Designing a minibinder for a Burkholderiaceae metallo-endopeptidase domain protein

An arginine on a target helix stands out at this site, offering a charge and a long flank for packing alongside a valine-rich sheet. The target is a lysine-specific metallo-endopeptidase domain-containing protein from Burkholderiaceae, and the binder is an 82-residue minibinder. All structures and outcomes here are computed predictions, plausible but unconfirmed by measurement.

Target sequence: MSGFSSENKYGFKANEEEEWVTVHSTAVTNTNPGSMVYVNVNTERICQNMSNKEFREIINSILQRAIPLVDVRVHALTLWTPGERARVQRWFGRNDESAHTILLNGIPRIAAVLRSLSPANFVRTGSDRDRATGCMPNPAAPGQEAAHVCAPDTATHTVSISPLFCTMRHWSDNSDSRVSTVIHEVTHFLDTMATQDNKYTIAFTLRDWAQSNSDLALNNADSVAGYIVEGD

Starting binder: SAEAELARLERELAEAAIEYVRISAKGRNASDDDKRELERLRRRIVRLVIQIMRVRYENGLSKEKPIPEEDAEFSNFTITIQ

Here is the predicted structure of the unmutated complex.
């Protein structure tokens, strides 16, 4: 990273490390006795506009809101009332038995993964931990990506955070928010719904699009997140 | 003694760091078990560094306070072996 005030390719500003620690220790091997191992630790601020204490509190708040929202949908899908059938029709363009089965299989898995998450699962996009998931992070486009996951990495369920997430609104039942973003990303994991990003737009346009695109909507991360967060 | 405790902690850190580098070298070929082990090692390395910083600080060997616990989860590192 240069010494200029500029963004790296993932949208993070230069000179953002708050603390460096250098620890010296000795490692001895048969082939290189007396060799030294240097570990340089830095505190990686996940969001540049807040402390990691604040970030932890935000993640915990997100999970505390997201889990009940998903649980309500699981319960409503189980009862399969006319109201829930209408909601499924609105968001996914159909409410037949196959759509019901897809959601009954997928939505509980989203709840299970959300319950397994803690702030430790959240990393910076482009960090070594993001790269260790096995997917190549895309360079950030300004204002385009709030987060991403590596769908096959169900071993760690790592959620990679971009600067937009840090400044977006915390909660909304009808617009992009930190809460809906985390739900959206969790739907991508292969052990939840393995969703794609088939359409990403405002809630009204998503629901309208779904009426002619039901198969794509049922596998669309933004549609699943919208369905979960929409107020009753 | 502080010196003996530091020597032990530093050896444990070197061992964890060497193993971290070994597994990390697999890159995209890392298994799910490898990924879990890398995460375990990451947490262990950071905790060992914090312990070393604490021992040094408490014994007047450094003025640098340990990394706050809330930052441990979000700490990262680079490892150099010479």
């Amino acid at each position: 990273m240069s010494g200029f005030s500029s963004e790296n390719k993932y949208g993070f500003k230069a000179n953002e490390e708050e603390e460096w620690v250098t620890v010296h220790s000795t490692a001895v091997t048969n082939t290189n006795p007396g060799s030294m191992v240097y570990v340089n630790v830095n505190t990686e601020r996940i969001c540049q506009n807040m402390s990691n204490k604040e970030f932890r509190e935000i993640i915990n708040s997100i999970l505390q809101r997201a889990i009940p929202l998903v649980d309500v949908r699981v319960h409503a899908l189980t009862l399969w009332t006319p109201g829930e059938r209408a909601r499924v029709q609105r968001w996914f363009g159909r409410n037949d038995e196959s759509a019901h089965t897809i959601l009954l299989n997928g939505i509980p898995r989203i709840a299970a993964v959300l319950r397994s998450l803690s702030p430790a699962n959240f990393v910076r996009t482009g960090s070594d931990r993001d790269r260790a998931t096995g997917c190549m992070p895309n360079p950030a486009a300004p204002g385009q990506e709030a987060a991403h996951v590596c769908a096959p990495d169900t071993a760690t369920h790592t959620v990679s955070i971009s600067p937009l997430f840090c400044t977006m609104r915390h909660w909304s039942d009808n617009s992009d928010s930190r809460v809906s973003t985390v739900i959206h990303e969790v739907t991508h994991f292969l052990d939840t719904m393995a969703t794609q990003d088939n359409k990403y737009t405002i809630a009204f346009t998503l629901r309208d699009w779904a009426q002619s695109n039901s198969d794509l909507a049922l596998n669309n991360a933004d549609s699943v997140a919208g369905y979960i967060v929409e107020g009753d | 003694s502080a010196e003996a405790e530091l020597a032990r902690l530093e050896r444990e850190l070197a061992e964890a760091a060497i193993e971290y580098v070994r597994i990390s070298a697999k890159g995209r070929n890392a298994s799910d078990d490898d990924k879990r082990e890398l995460e375990r090692l990451r947490r262990r390395i950071v905790r060992l560094v914090i312990q070393i910083m604490r021992v040094r600080y408490e014994n007047g060997l450094s003025k640098e306070k340990p990394i706050p616990e809330e930052d441990a989860e979000f700490s990262n590192f680079t490892i150099t072996i010479q």

The binder lays two helices against the target, nestles F74 from the following loop among target I46, N52, F55 and P119, and pairs its terminal strand with target M36 through N42. Each variant is compared with the parent, the best design so far. Residues belong to the binder unless marked as the target's.

What comes of E70D/I81F, in the loop and strand? The variant outperforms the start in silico and becomes the parent. The shorter D70 keeps its backbone hydrogen bond to target R56 and adds a salt bridge there, while F81 rests on target V37 as isoleucine did. Better charge pairing may contribute, though neither edit is tested alone.

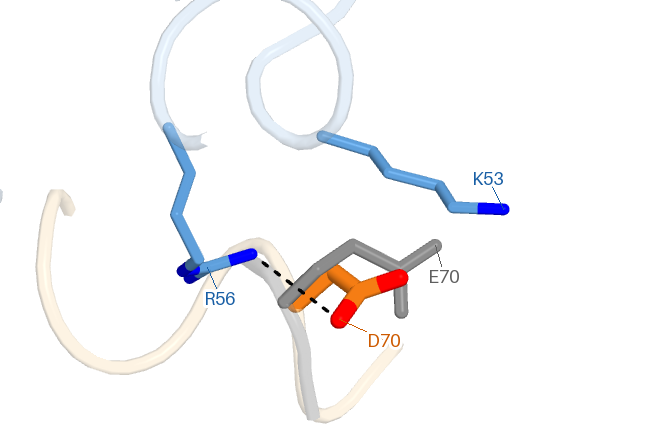
E70D is shown with target K53 and R56, the old side chain in gray, the new in orange and target residues in blue. Here and below, any dashes link polar atoms that lie close in one sampled model; the text follows the consensus of the predictions, so the two can differ.

How does D32L/V49A/E73P, in the second helix and loop, fare? It brings a predicted gain, and all three edits carry forward. L32 still lies against target A155, and A49 keeps target V23 while letting go of target V39 and V41. P73 gives up a salt bridge to target R56 but packs against target P119 as well as A120. Its rigid ring may steady the loop on this nonpolar patch.

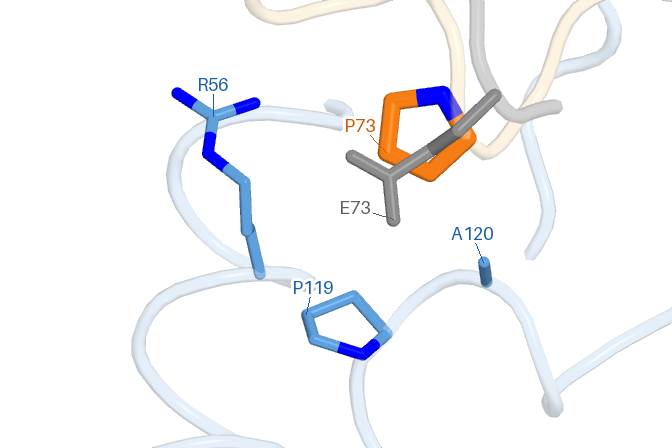
E73P is shown with target R56, P119 and A120.

What is the effect of R42Q/R56M/E64Q, also in the second helix and loop? The predicted loss is large, so the parent stays. Q42 loses the arginine's packing against target R129, and Q64 only grazes target V21. Methionine cannot supply the hydrogen bond from binder R56 to the target V23 backbone. Removing the like-charge pairing with target R129 apparently does not compensate.

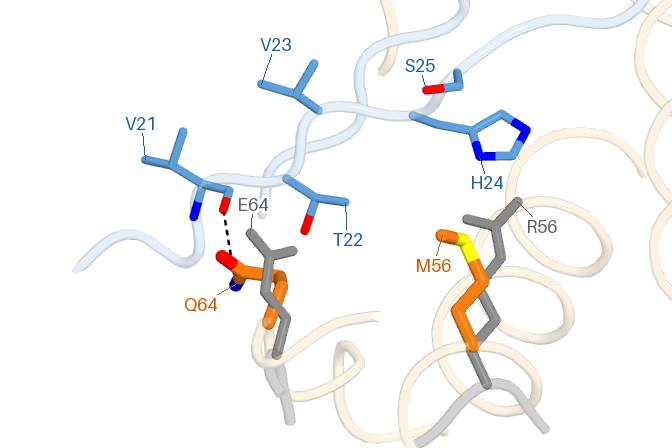
E64Q and R56M appear with target V21 through S25.

What happens with I67E/F74W/N76D, spanning loop and strand? The variant underperforms badly in silico, and its placement on the target is unreliable. In the parent, I67 covers target V41, F74 fills its pocket, and N76 pairs with the target N42 backbone. A charge against valine or an oversized ring could be responsible.

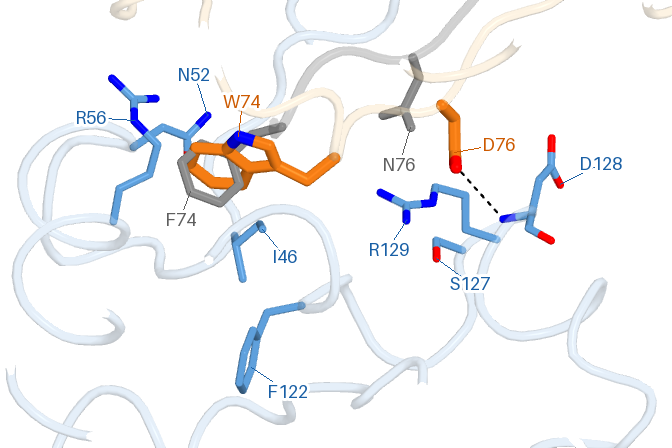
F74W and N76D appear with target I46, N52, R56, F122 and R129.

How does K35T/R43W/I45V, all in the second helix, compare? It is predicted to weaken binding and is set aside. W43 gains packing against target A120, while positions 35 and 45 remain marginal. Elsewhere E39 and D71 gain salt bridges as D70 loses its own, so the contacts give no clear explanation.

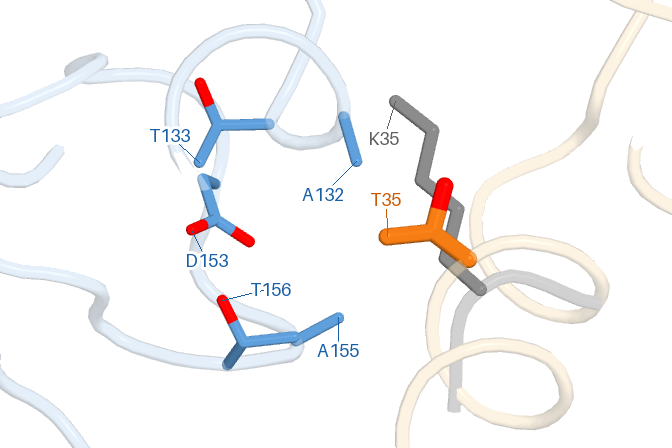
K35T is drawn with target T133, D153, A155 and T156.

What does L32M/A49R do in the same helix? The predicted effect is strongly negative, with no dependable bound arrangement. The parent's L32 meets target A155, and its A49 meets target V23. Methionine preserves nonpolar character, so a long, charged arginine facing the target's valines is the likelier cause.

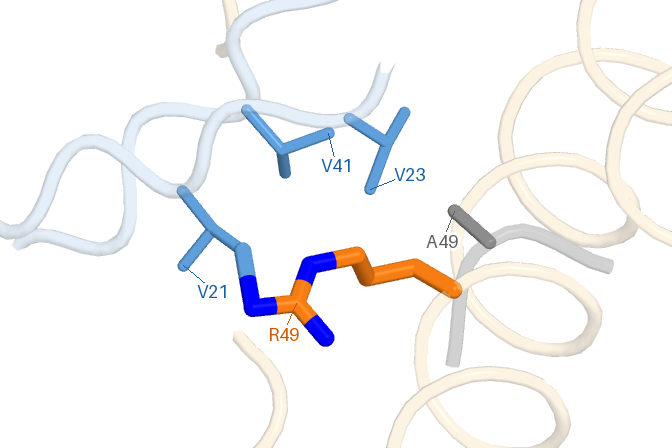
A49R is drawn with target V21, V23 and V41.

Where does R42M/R43H/F81L, in the second helix and strand, leave the design? It underperforms the parent by far in silico, and its new contacts are uncertain. The edits replace the arginine lying along target R129, a peripheral arginine, and the ring on target V37. Both replacements of R42 accompany large losses, which suggests, without proving, that its packing matters.

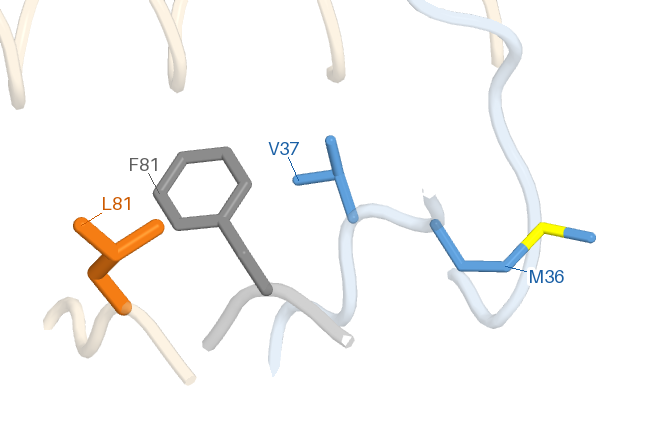
F81L, overlaid on the parent's pose, is shown with target M36 and V37.

What follows from E39P/R56M/I79L, in the second helix and strand? A large predicted loss follows, without a trustworthy complex. In the parent, E39 leans on target T156, R56 bonds to the target V23 backbone, and I79 skims the target's strand. Proline may distort the helix, and methionine again cannot make that hydrogen bond.

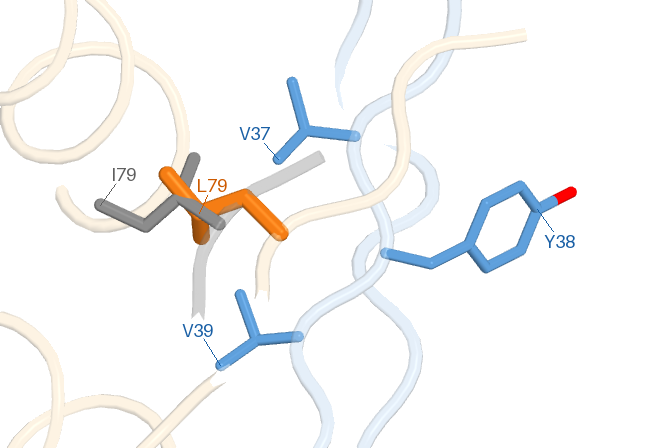
I79L appears with target V37, Y38 and V39.

How does E10Q/K35D/R43S, across both helices, turn out? It is predicted to weaken binding greatly. Q10 trades packing against target H24 for hydrogen bonds to target H24 and S25, but D35 and S43 lose the light contacts their predecessors made. Aspartate may be repelled by nearby target D153, and neighboring R36 also leaves target A155.

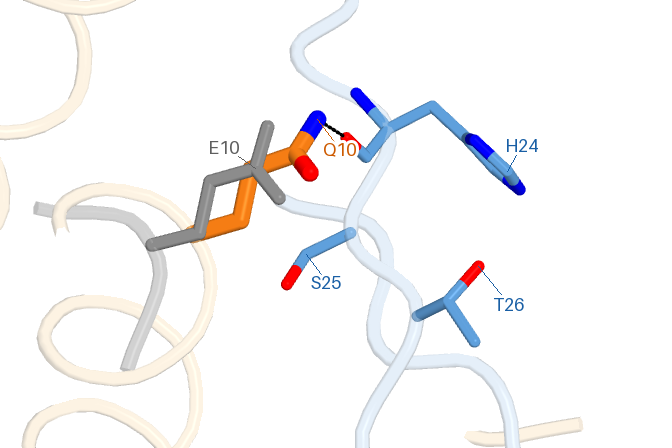
E10Q appears with target H24, S25 and T26.

What about A17D/A49L, one edit in each helix? The predicted effect is sharply negative, and the binder has no reliable placement. The parent's A17 sits at the edge of target V37 and V39, and its A49 touches target V23. Aspartate may bury a charge among valines, while leucine may crowd a close fit.

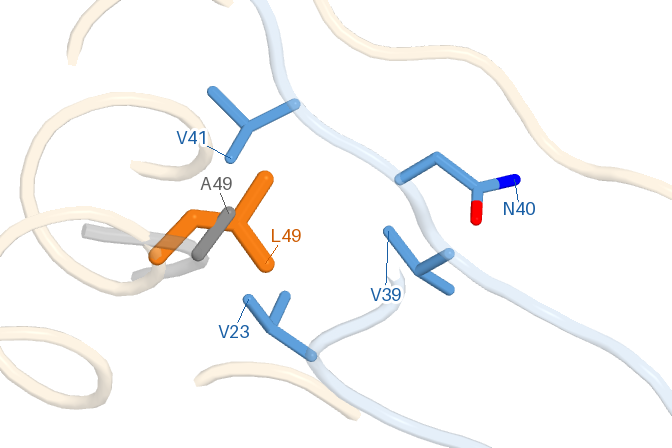
A49L is shown with target V23, V39, N40 and V41.

How does the strand pair N76W/T78Q perform? It underperforms in silico and is dropped. Backbone pairing with target N42 and N40 survives, and W76 gains packing against target R129. However, R42 loses its contact with that arginine, and D70 loosens its hold on target R56. The tryptophan may displace more useful contacts than it adds.

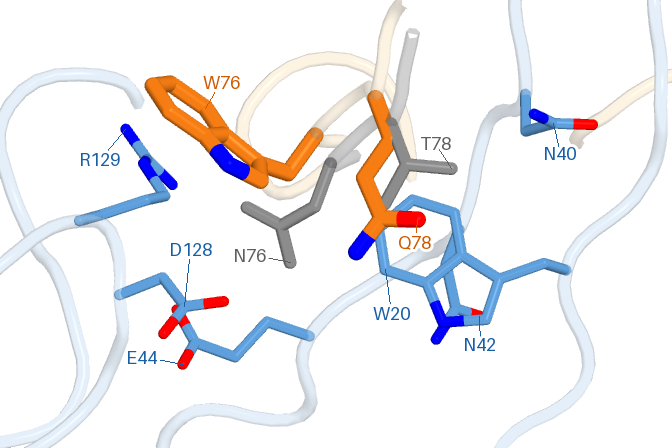
N76W and T78Q are shown with target W20, N40, N42 and R129.

What results from E10N/I67V/F77R, in the first helix, loop and strand? The result is a steep predicted loss, with a complex too uncertain to read. In the parent, E10 meets target H24, I67 meets target V41, and F77 brushes target W20, V39 and V41. Shortening I67 and adding a charge at 77 may leave this greasy surface poorly covered.

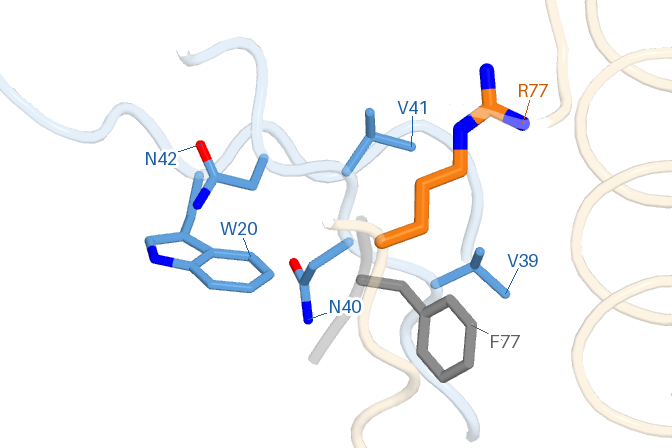
F77R is drawn with target W20 and V39 through N42.

What does A25R/K63D/S75V, in those same three segments, bring? It is predicted to strengthen binding and becomes the parent. V75 exchanges serine's hydrogen bond to target T43 for packing against target V41, while positions 25 and 63 make no lasting target contact before or after. K35 gains a hydrogen bond to the target T133 backbone, and N76 gains one to target E44. Valine suits both strands and nonpolar neighbors, so it plausibly helps, though the other edits may act indirectly.

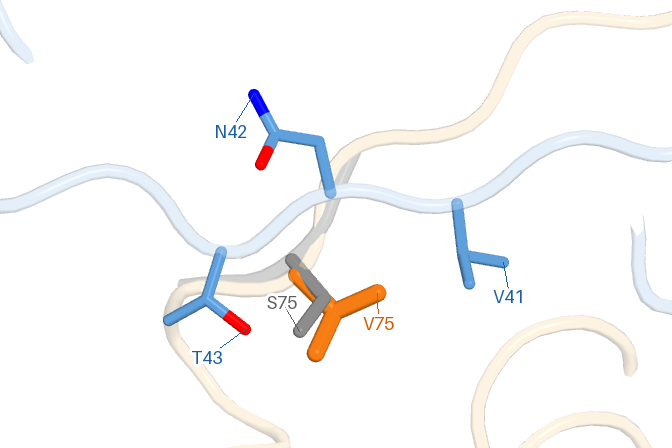
S75V is drawn with target V41, N42 and T43.

How does Q51R/M53L/I79R, in the second helix and strand, measure up? The predicted effect is negative, and the parent stands. Position 51 stays off the interface, L53 touches target V21 in addition to V23, and R79 packs against target V37, which isoleucine only skimmed. These added contacts do not explain the loss.

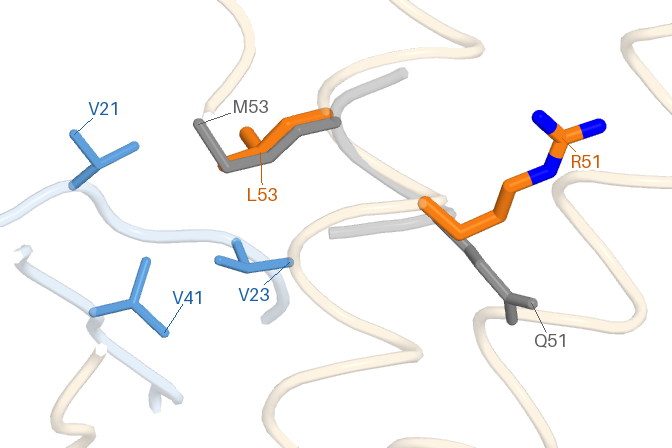
M53L and Q51R appear with target V21, V23 and V41.

What does M53L/I79R do without Q51R? It too underperforms in silico, so Q51R is not needed for a loss. L53 keeps target V23 and R79 again reaches target V37, but the hydrogen bonds from K35 to target T133 and from T78 to target N40 disappear. Either leucine's branching or arginine's charge may suit the valines poorly.

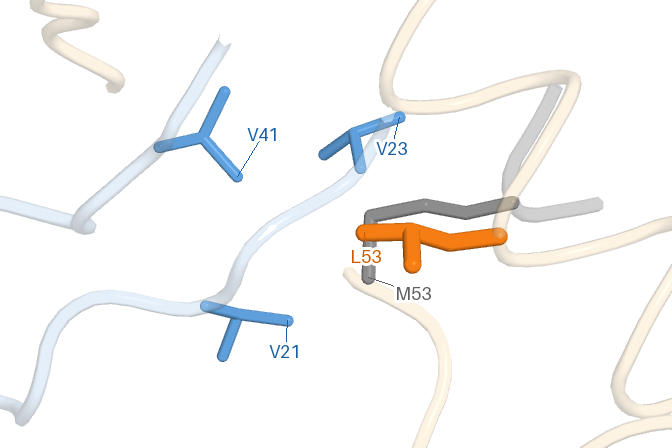
M53L appears with target V21, V23 and V41.

The best design overall carries A25R/D32L/V49A/K63D/E70D/E73P/S75V/I81F. It far outperforms the start in silico, with a confidently predicted interface.

Final binder: SAEAELARLERELAEAAIEYVRISRKGRNASLDDKRELERLRRRIVRLAIQIMRVRYENGLSDEKPIPEDDAPFVNFTITFQ

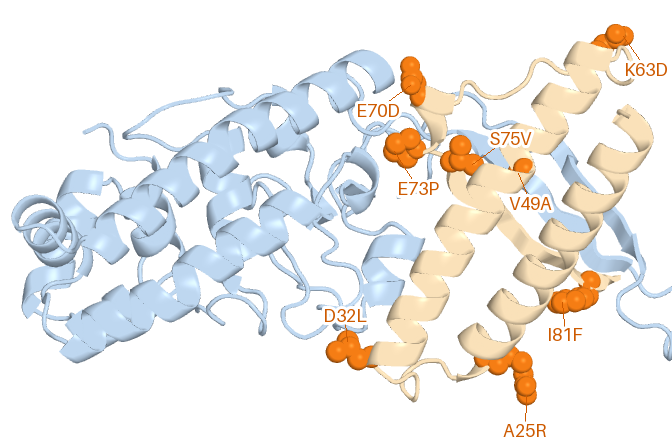
The final complex shows the target in pale blue and the binder in pale orange, with side chains that differ from the start as orange spheres.

The predictions favor a binder whose backbone at 74, 76, 78, 80 and 82 pairs with target E44 through M36, with phenylalanine in the pocket at 74. Around this run, the favored design has nonpolar I67 and V75 on target V41, P73 on target P119 and A120, F81 on target V28 and V37, and a short acidic D70 beside target R56. Its second helix keeps position 49 small and uses long, basic K35, R42 and R56 to reach target T133, R129 and V23, respectively. Although grouped edits leave individual causes uncertain, the predictions argue against new charges facing the target's valines, bulk at 49, tryptophan at 74 or 76, and proline within the helix.